# Designing a minibinder against a DUF4168 protein

The target is a DUF4168 domain-containing protein from Cyanophyceae, the cyanobacteria, and the sequence may cover just one domain. Its binding site is almost entirely helical, mixing hydrophobic side chains with polar and charged ones.

Target sequence: MAAPIDRPDADISSIAPPSNSALRPDTNNIPSEKVTQFVNVYLQVVALIERREGELQATETESESLRIQRDIETAAIALIETAGLTRQEYLQLLSLANVDPEFGEQVATLIQETAS

Starting binder, 93 residues: MIERFERIFERLLKLFIKIAKDQGLEELVEIFEEIQEIIRKVFESGSDEEEIEKARKKINEKLDKIPDSSDLLLLLILIYQLFIFIFLRKRRR

Every structure and outcome here comes from a model's prediction, not from an experiment. Each candidate makes swaps in the running best, initially the starting binder, and is compared with it. Residues belong to the binder unless marked as the target's.

## Contacts along helices 1 and 4

Problem: What does R11→K + L74→F + F83→L do?

Solution: It is predicted to stabilize the complex and becomes the running best. As the pose shifts, position 11 in helix 1 trades a salt bridge with target E53 for hydrogen bonds to target T59 and the L56 backbone. In helix 4, the larger F74 packs against target Q69, I72 and E73, where leucine only grazed E73, and L83 reaches target N98. Added packing may help, but no swap can be credited alone.

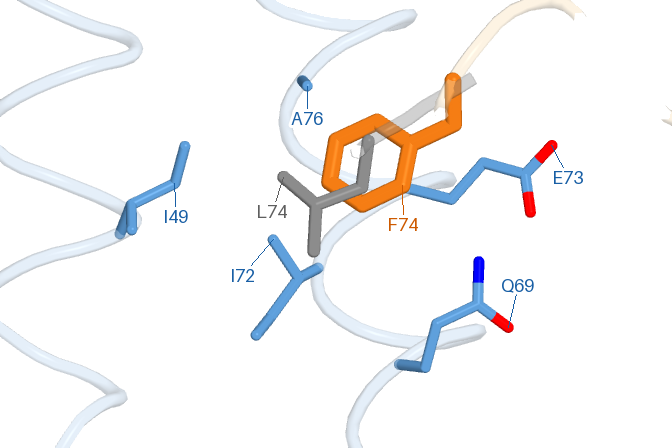
L74→F near target Q69, I72 and E73, with the old side chain gray, the new one orange and target residues blue. Throughout, dashed lines are the polar contacts of just the one model drawn; the text follows the consensus of the predictions, so the two can differ.

Problem: How does I8→V + L15→V + R56→K + D68→K fare?

Solution: The calculation sees little difference, so the running best stays. In helix 1, V8 loses target L56, and V15 only brushes target S65 and L66. K56 in helix 3 keeps arginine's hydrogen bond to the target N98 backbone, while loop residue K68 makes no lasting contact.

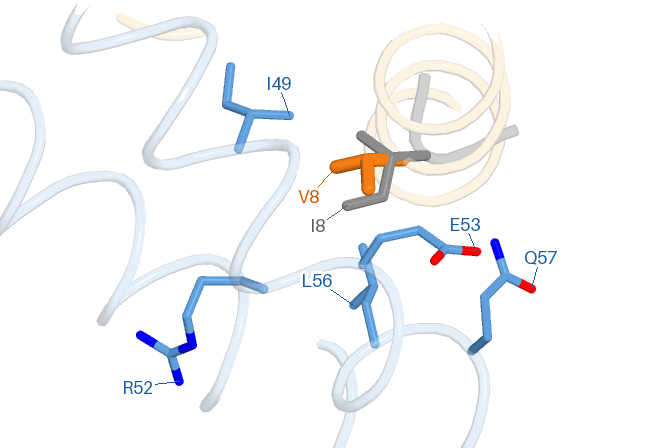
I8→V beside target I49, E53 and L56.

Problem: What about L15→I + K18→R in helix 1?

Solution: The pair is expected neither to help nor to hurt, and is set aside. I15 exchanges target L66 for Q69 while keeping S65. R18 preserves lysine's positive charge and its salt bridge to target E62.

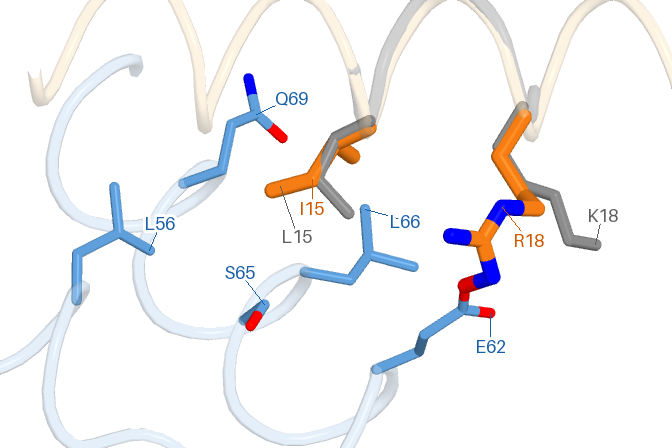
L15→I + K18→R near target E62, S65, L66 and Q69.

Problem: What follows from K11→S + K18→G + F74→I + Y80→L?

Solution: This candidate is disfavored by the calculation and dropped. S11 loses lysine's hydrogen bonds, G18 cannot pair with target E62, and I74 leaves target Q69, I72 and E73. In helix 4, L80 gives up tyrosine's packing on target L91, L94, S95 and N98. The pose shifts, and any of these losses could matter.

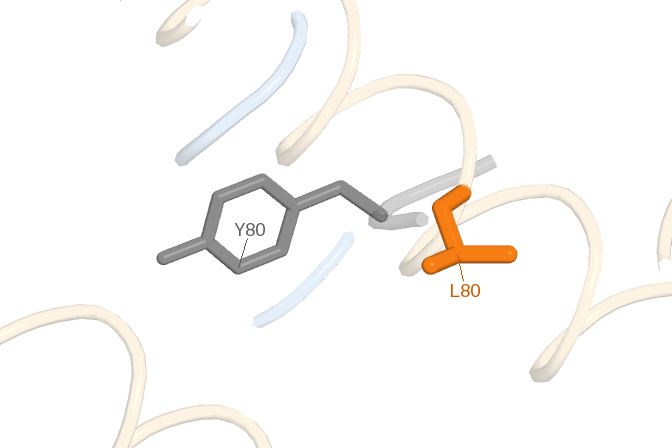
Y80→L, with the old binder laid onto the new pose and no target residue near enough to draw.

Problem: How does F5→Y + F74→Q + Q81→L compare?

Solution: It is predicted to destabilize the complex and is discarded. The binder docks differently: Y5 in helix 1 loses target I49, and Q74 has no stable partner. In helix 4, Q81 lay against target Y42, V45 and L94 and hydrogen-bonded to Y90; leucine merely grazes target N98. Extra polarity at 5 and 74 may suit their hydrophobic neighbors poorly.

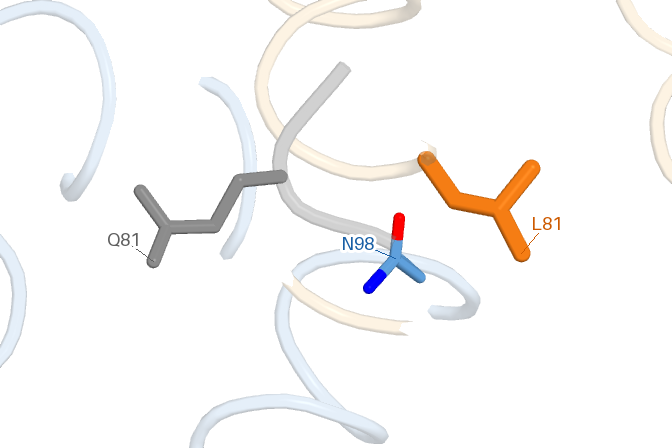
Q81→L near target N98, with the old binder laid onto the new pose.

Problem: What does L73→G + Y80→H do in helix 4?

Solution: The pair is expected to hurt and is not kept. H80 retains most of tyrosine's contacts, but G73 loses leucine's packing on target R87 and L91. Glycine removes hydrophobic surface and tends to loosen helices, making it a plausible culprit.

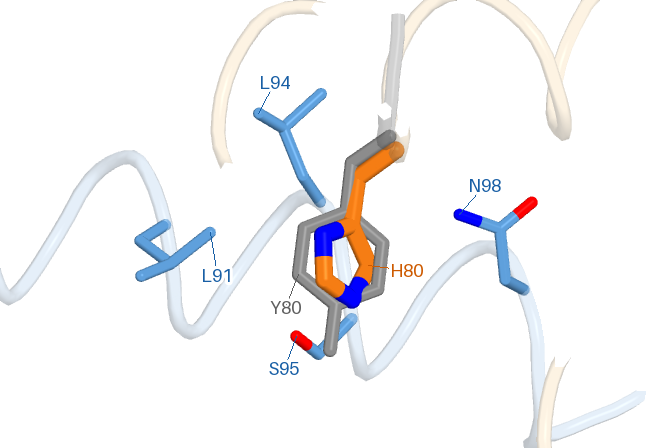
Y80→H beside target L91, L94, S95 and N98.

## The amino terminus

Problem: What happens with M1→S alone?

Solution: The calculation favors it, making it the running best. Methionine packed against target E50, whereas serine makes a backbone hydrogen bond with it, and F5 gains target V46. A small polar residue may fit better beside this glutamate.

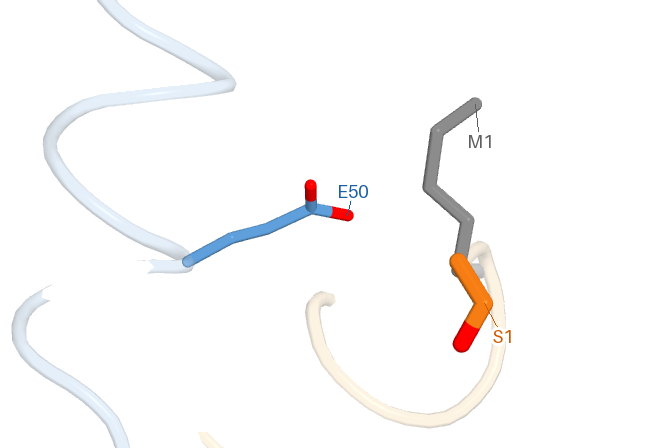
M1→S beside target E50.

## Around position 80

Problem: How does K11→T + N60→S + Y80→Q + L83→Y fare?

Solution: It is predicted to destabilize the complex greatly and is dropped. Beforehand, K11 touched target L56, while Y80, L83 and helix 3's N60 all met target N98. Afterward the model cannot place the binder reliably, so contacts cannot identify the cause.

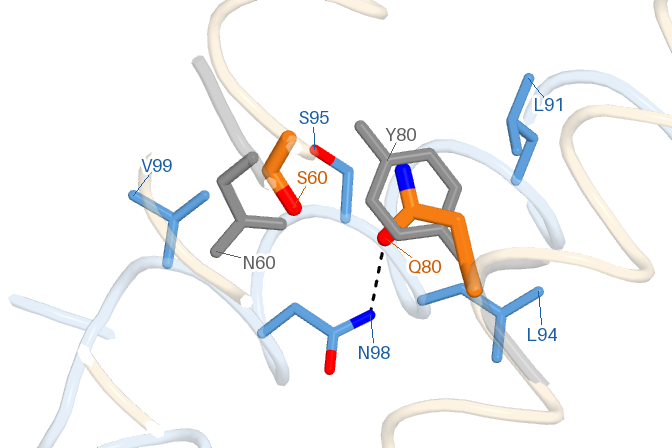
Y80→Q + N60→S with target L91, L94, S95, N98 and V99.

Problem: And F74→L + Y80→S + Q81→S?

Solution: The calculation strongly disfavors it, leaving the running best in place. L74 only skims target E73, S80 only skims target N98, and S81 keeps just target Y42. The pose shifts and R4 loses its salt bridge to target E53. Shrinking all three together may remove too much support.

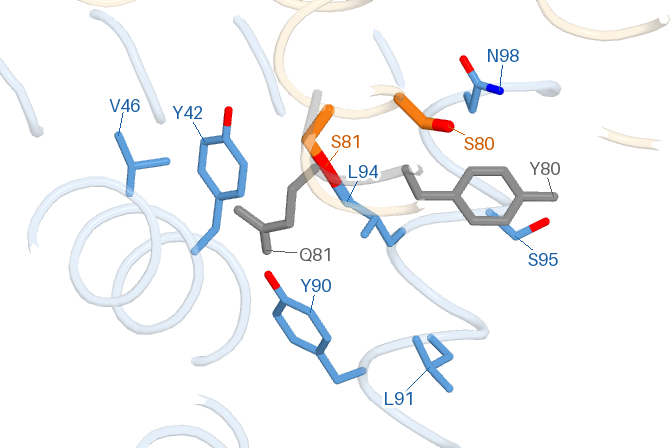
Q81→S + Y80→S near target Y42, Y90, L94 and N98.

Problem: What comes of Q81→A + L88→V in helix 4?

Solution: This is expected to help greatly and is carried forward. A81 loses target V45, Y90 and L94 but keeps its packing and backbone hydrogen bond with target Y42. V88 adds target I111 and Q112 to leucine's contact with A108. Compact side chains may let the helix sit better, though neither swap is isolated.

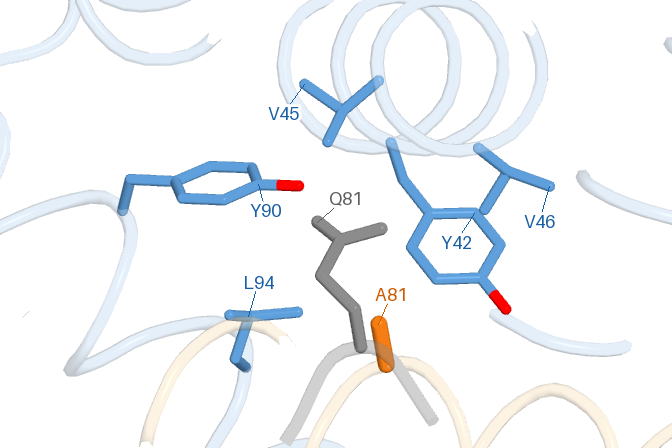
Q81→A among target Y42, V45, Y90 and L94.

## Hydrophobic contacts and their neighbors

Problem: What does L73→F + L83→A do?

Solution: A large destabilization is predicted, and the pair is discarded. L73 packed on target R87 and L91, and L83 on target N98; now no dependable pose emerges. Crowding at 73 or lost packing at 83 is possible, but neither can be confirmed.

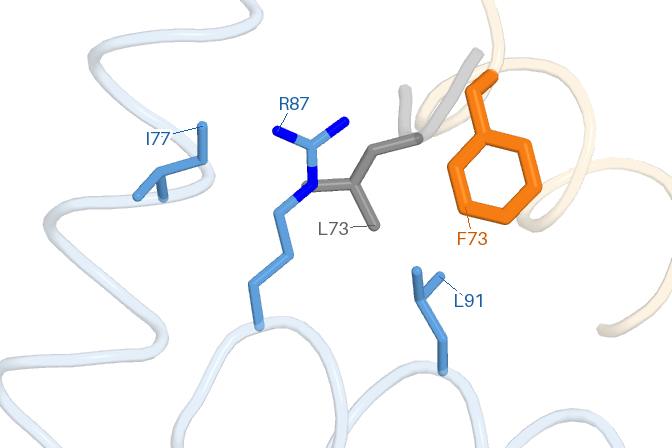
L73→F near target I77, R87 and L91.

Problem: How does F5→M + R92→E compare?

Solution: It is heavily disfavored by the calculation and not kept. F5 rested on target V46 and I49, whereas flexible methionine just brushes target I49 and E50, and R4 loses its salt bridge. At the end of helix 4, E92 grazes target Q112, where arginine had no steady partner. Losing the ring may unsettle helix 1, though the charge reversal could contribute.

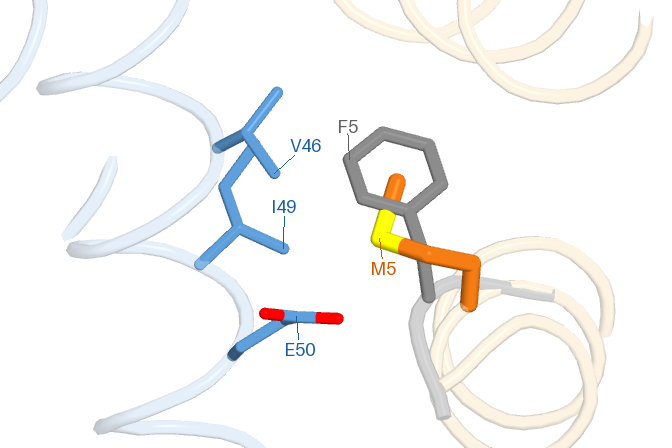
F5→M beside target V46, I49 and E50.

Problem: What about F74→L + I84→V in helix 4?

Solution: These swaps are expected to hurt badly and are dropped. L74 keeps phenylalanine's partners and adds a backbone hydrogen bond to target E73. V84 keeps target Y42 but loses L94 and A97, suggesting, without proving, that isoleucine's extra carbon fills useful hydrophobic space.

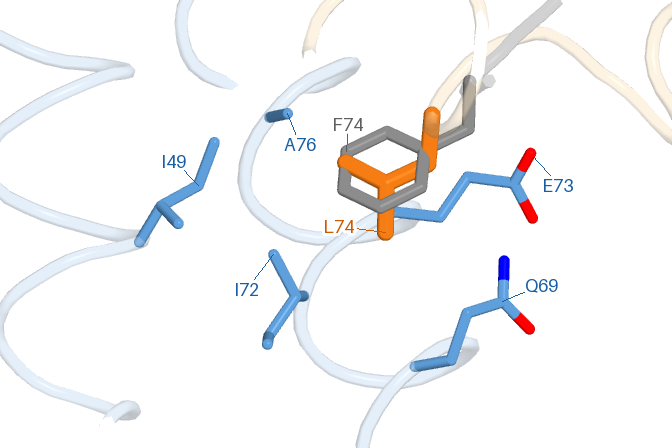
F74→L near target Q69, I72 and E73.

Problem: What does L15→F do alone?

Solution: It is predicted to destabilize the complex sharply, so leucine stays. Leucine packed on target S65, L66 and Q69; the ring keeps S65 but moves toward target E62, while D22 comes near that same negative charge. Since candidates with valine or isoleucine held level, the ring is probably too bulky.

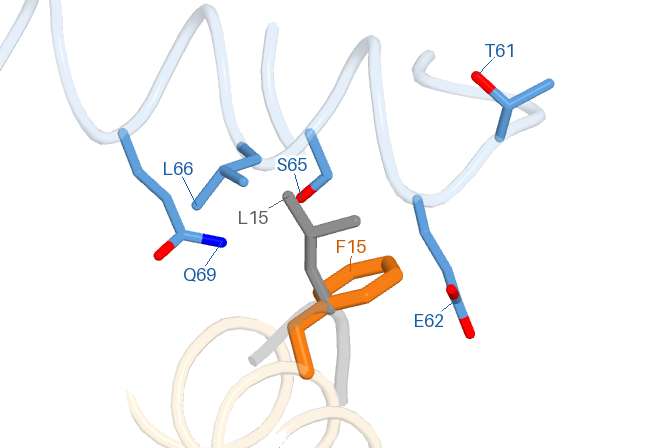
L15→F beside target E62, S65, L66 and Q69.

## The polar rim and adjoining packing

Problem: What follows from I19→K + N60→T + S70→P + R92→S?

Solution: The calculation favors this set, which becomes the running best. In helix 1, where isoleucine grazed target L66, K19 packs against it and hydrogen-bonds to target Q69. S92 gains a hydrogen bond to target Q112. T60 keeps target V99 but loses the bond to the N98 backbone, and position 70 still has no steady partner. The new polar contacts may explain the gain.

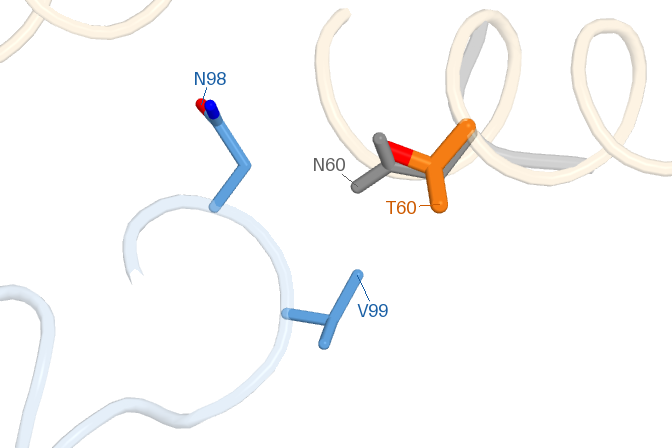
N60→T beside target N98 and V99.

Problem: How does K18→Y + T60→Y + S92→A fare?

Solution: Predicted stability is about unchanged, and the running best stays. Y18 trades the salt bridge to target E62 for added packing on target L66. Y60 gains hydrogen bonds to target N98, while A92 loses the one to target Q112. Gains and losses may cancel.

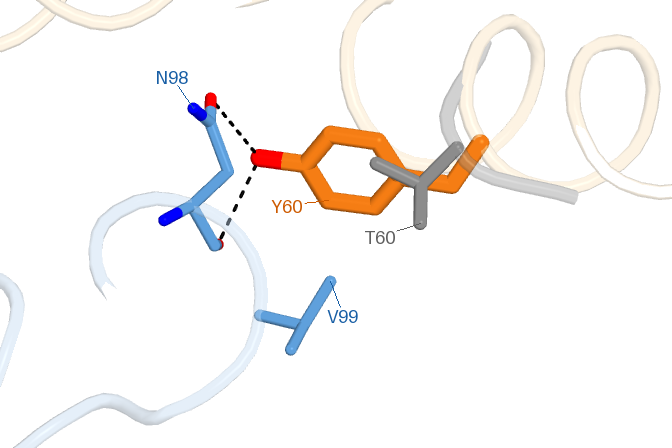
T60→Y beside target N98 and V99.

Problem: What does F5→M + L15→F + Y80→S + F85→A do?

Solution: It is expected to hurt and is set aside. M5 loses target I49 and E50, F15 trades target S65 for E62, and S80 packs only on target L94. In helix 4, A85 loses the ring's contact with target V46. The earlier result makes F15 a suspect, though thinner packing may contribute.

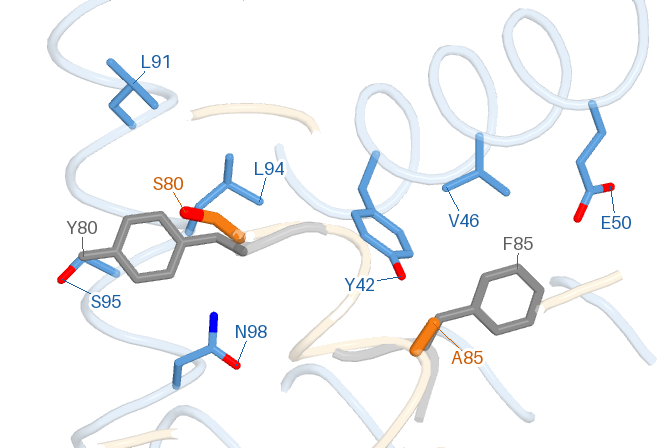
Y80→S + F85→A near target Y42, V46, L94 and N98.

Problem: What about Y80→S alone?

Solution: The calculation is essentially indifferent, so tyrosine stays. Serine gives up packing on target L91, S95 and N98 but keeps L94 and the backbone hydrogen bond to N98. The ring appears dispensable in this design, pointing to the other swaps in the previous candidate.

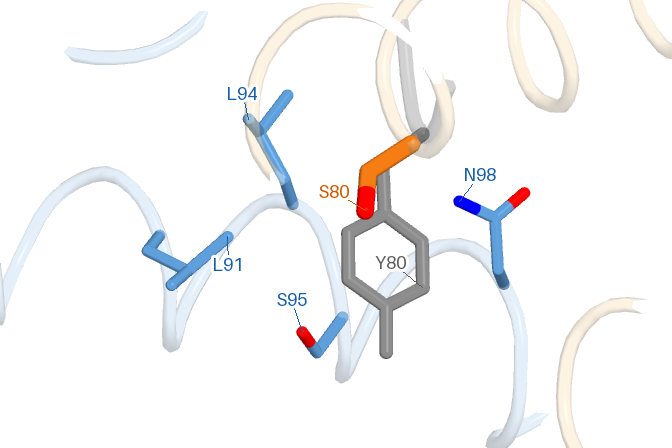
Y80→S beside target L91, L94, S95 and N98.

## What the target wants

The best design overall carries M1→S + R11→K + I19→K + N60→T + S70→P + L74→F + Q81→A + F83→L + L88→V + R92→S. The calculation strongly favors it over the start and models its interface confidently.

Final binder: SIERFERIFEKLLKLFIKKAKDQGLEELVEIFEEIQEIIRKVFESGSDEEEIEKARKKITEKLDKIPDSPDLLFLLILIYALLIFIFVRKRSR

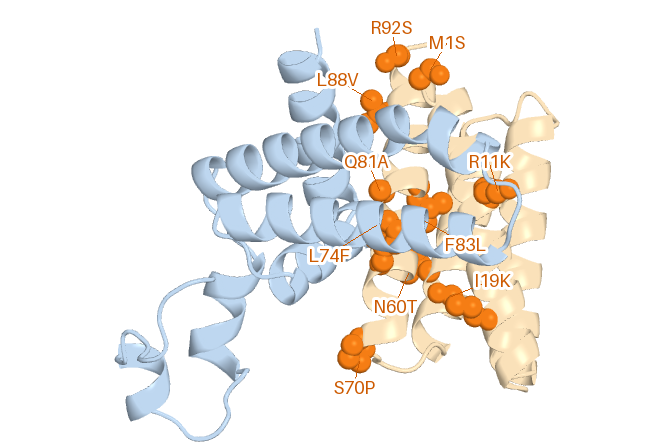
The final complex, with the target pale blue, the binder pale orange and side chains changed from the start as orange spheres.

Along helix 1, the predictions favor a small polar residue at 1, phenylalanine at 5 against target V46 and I49, and a moderate aliphatic side chain at 15 against target S65 and L66. Positive R4 and R7 pair with target E53, and K18 with target E62, while K19 reaches target Q69.

Along helix 4, they favor hydrophobic packing: L73 on target L91, F74 on target I72, L83 on target N98, and I84 on target Y42, L94 and A97. Compact A81 and V88 are favored together. R91 pairs with target E105, and S92 hydrogen-bonds to target Q112. Position 80 tolerates serine despite tyrosine's broad contact.

The clearest thing to avoid is phenylalanine at 15. Candidates replacing F5, L73, F74 or I84 are also disfavored, though these always carry other swaps, so each position's share is uncertain.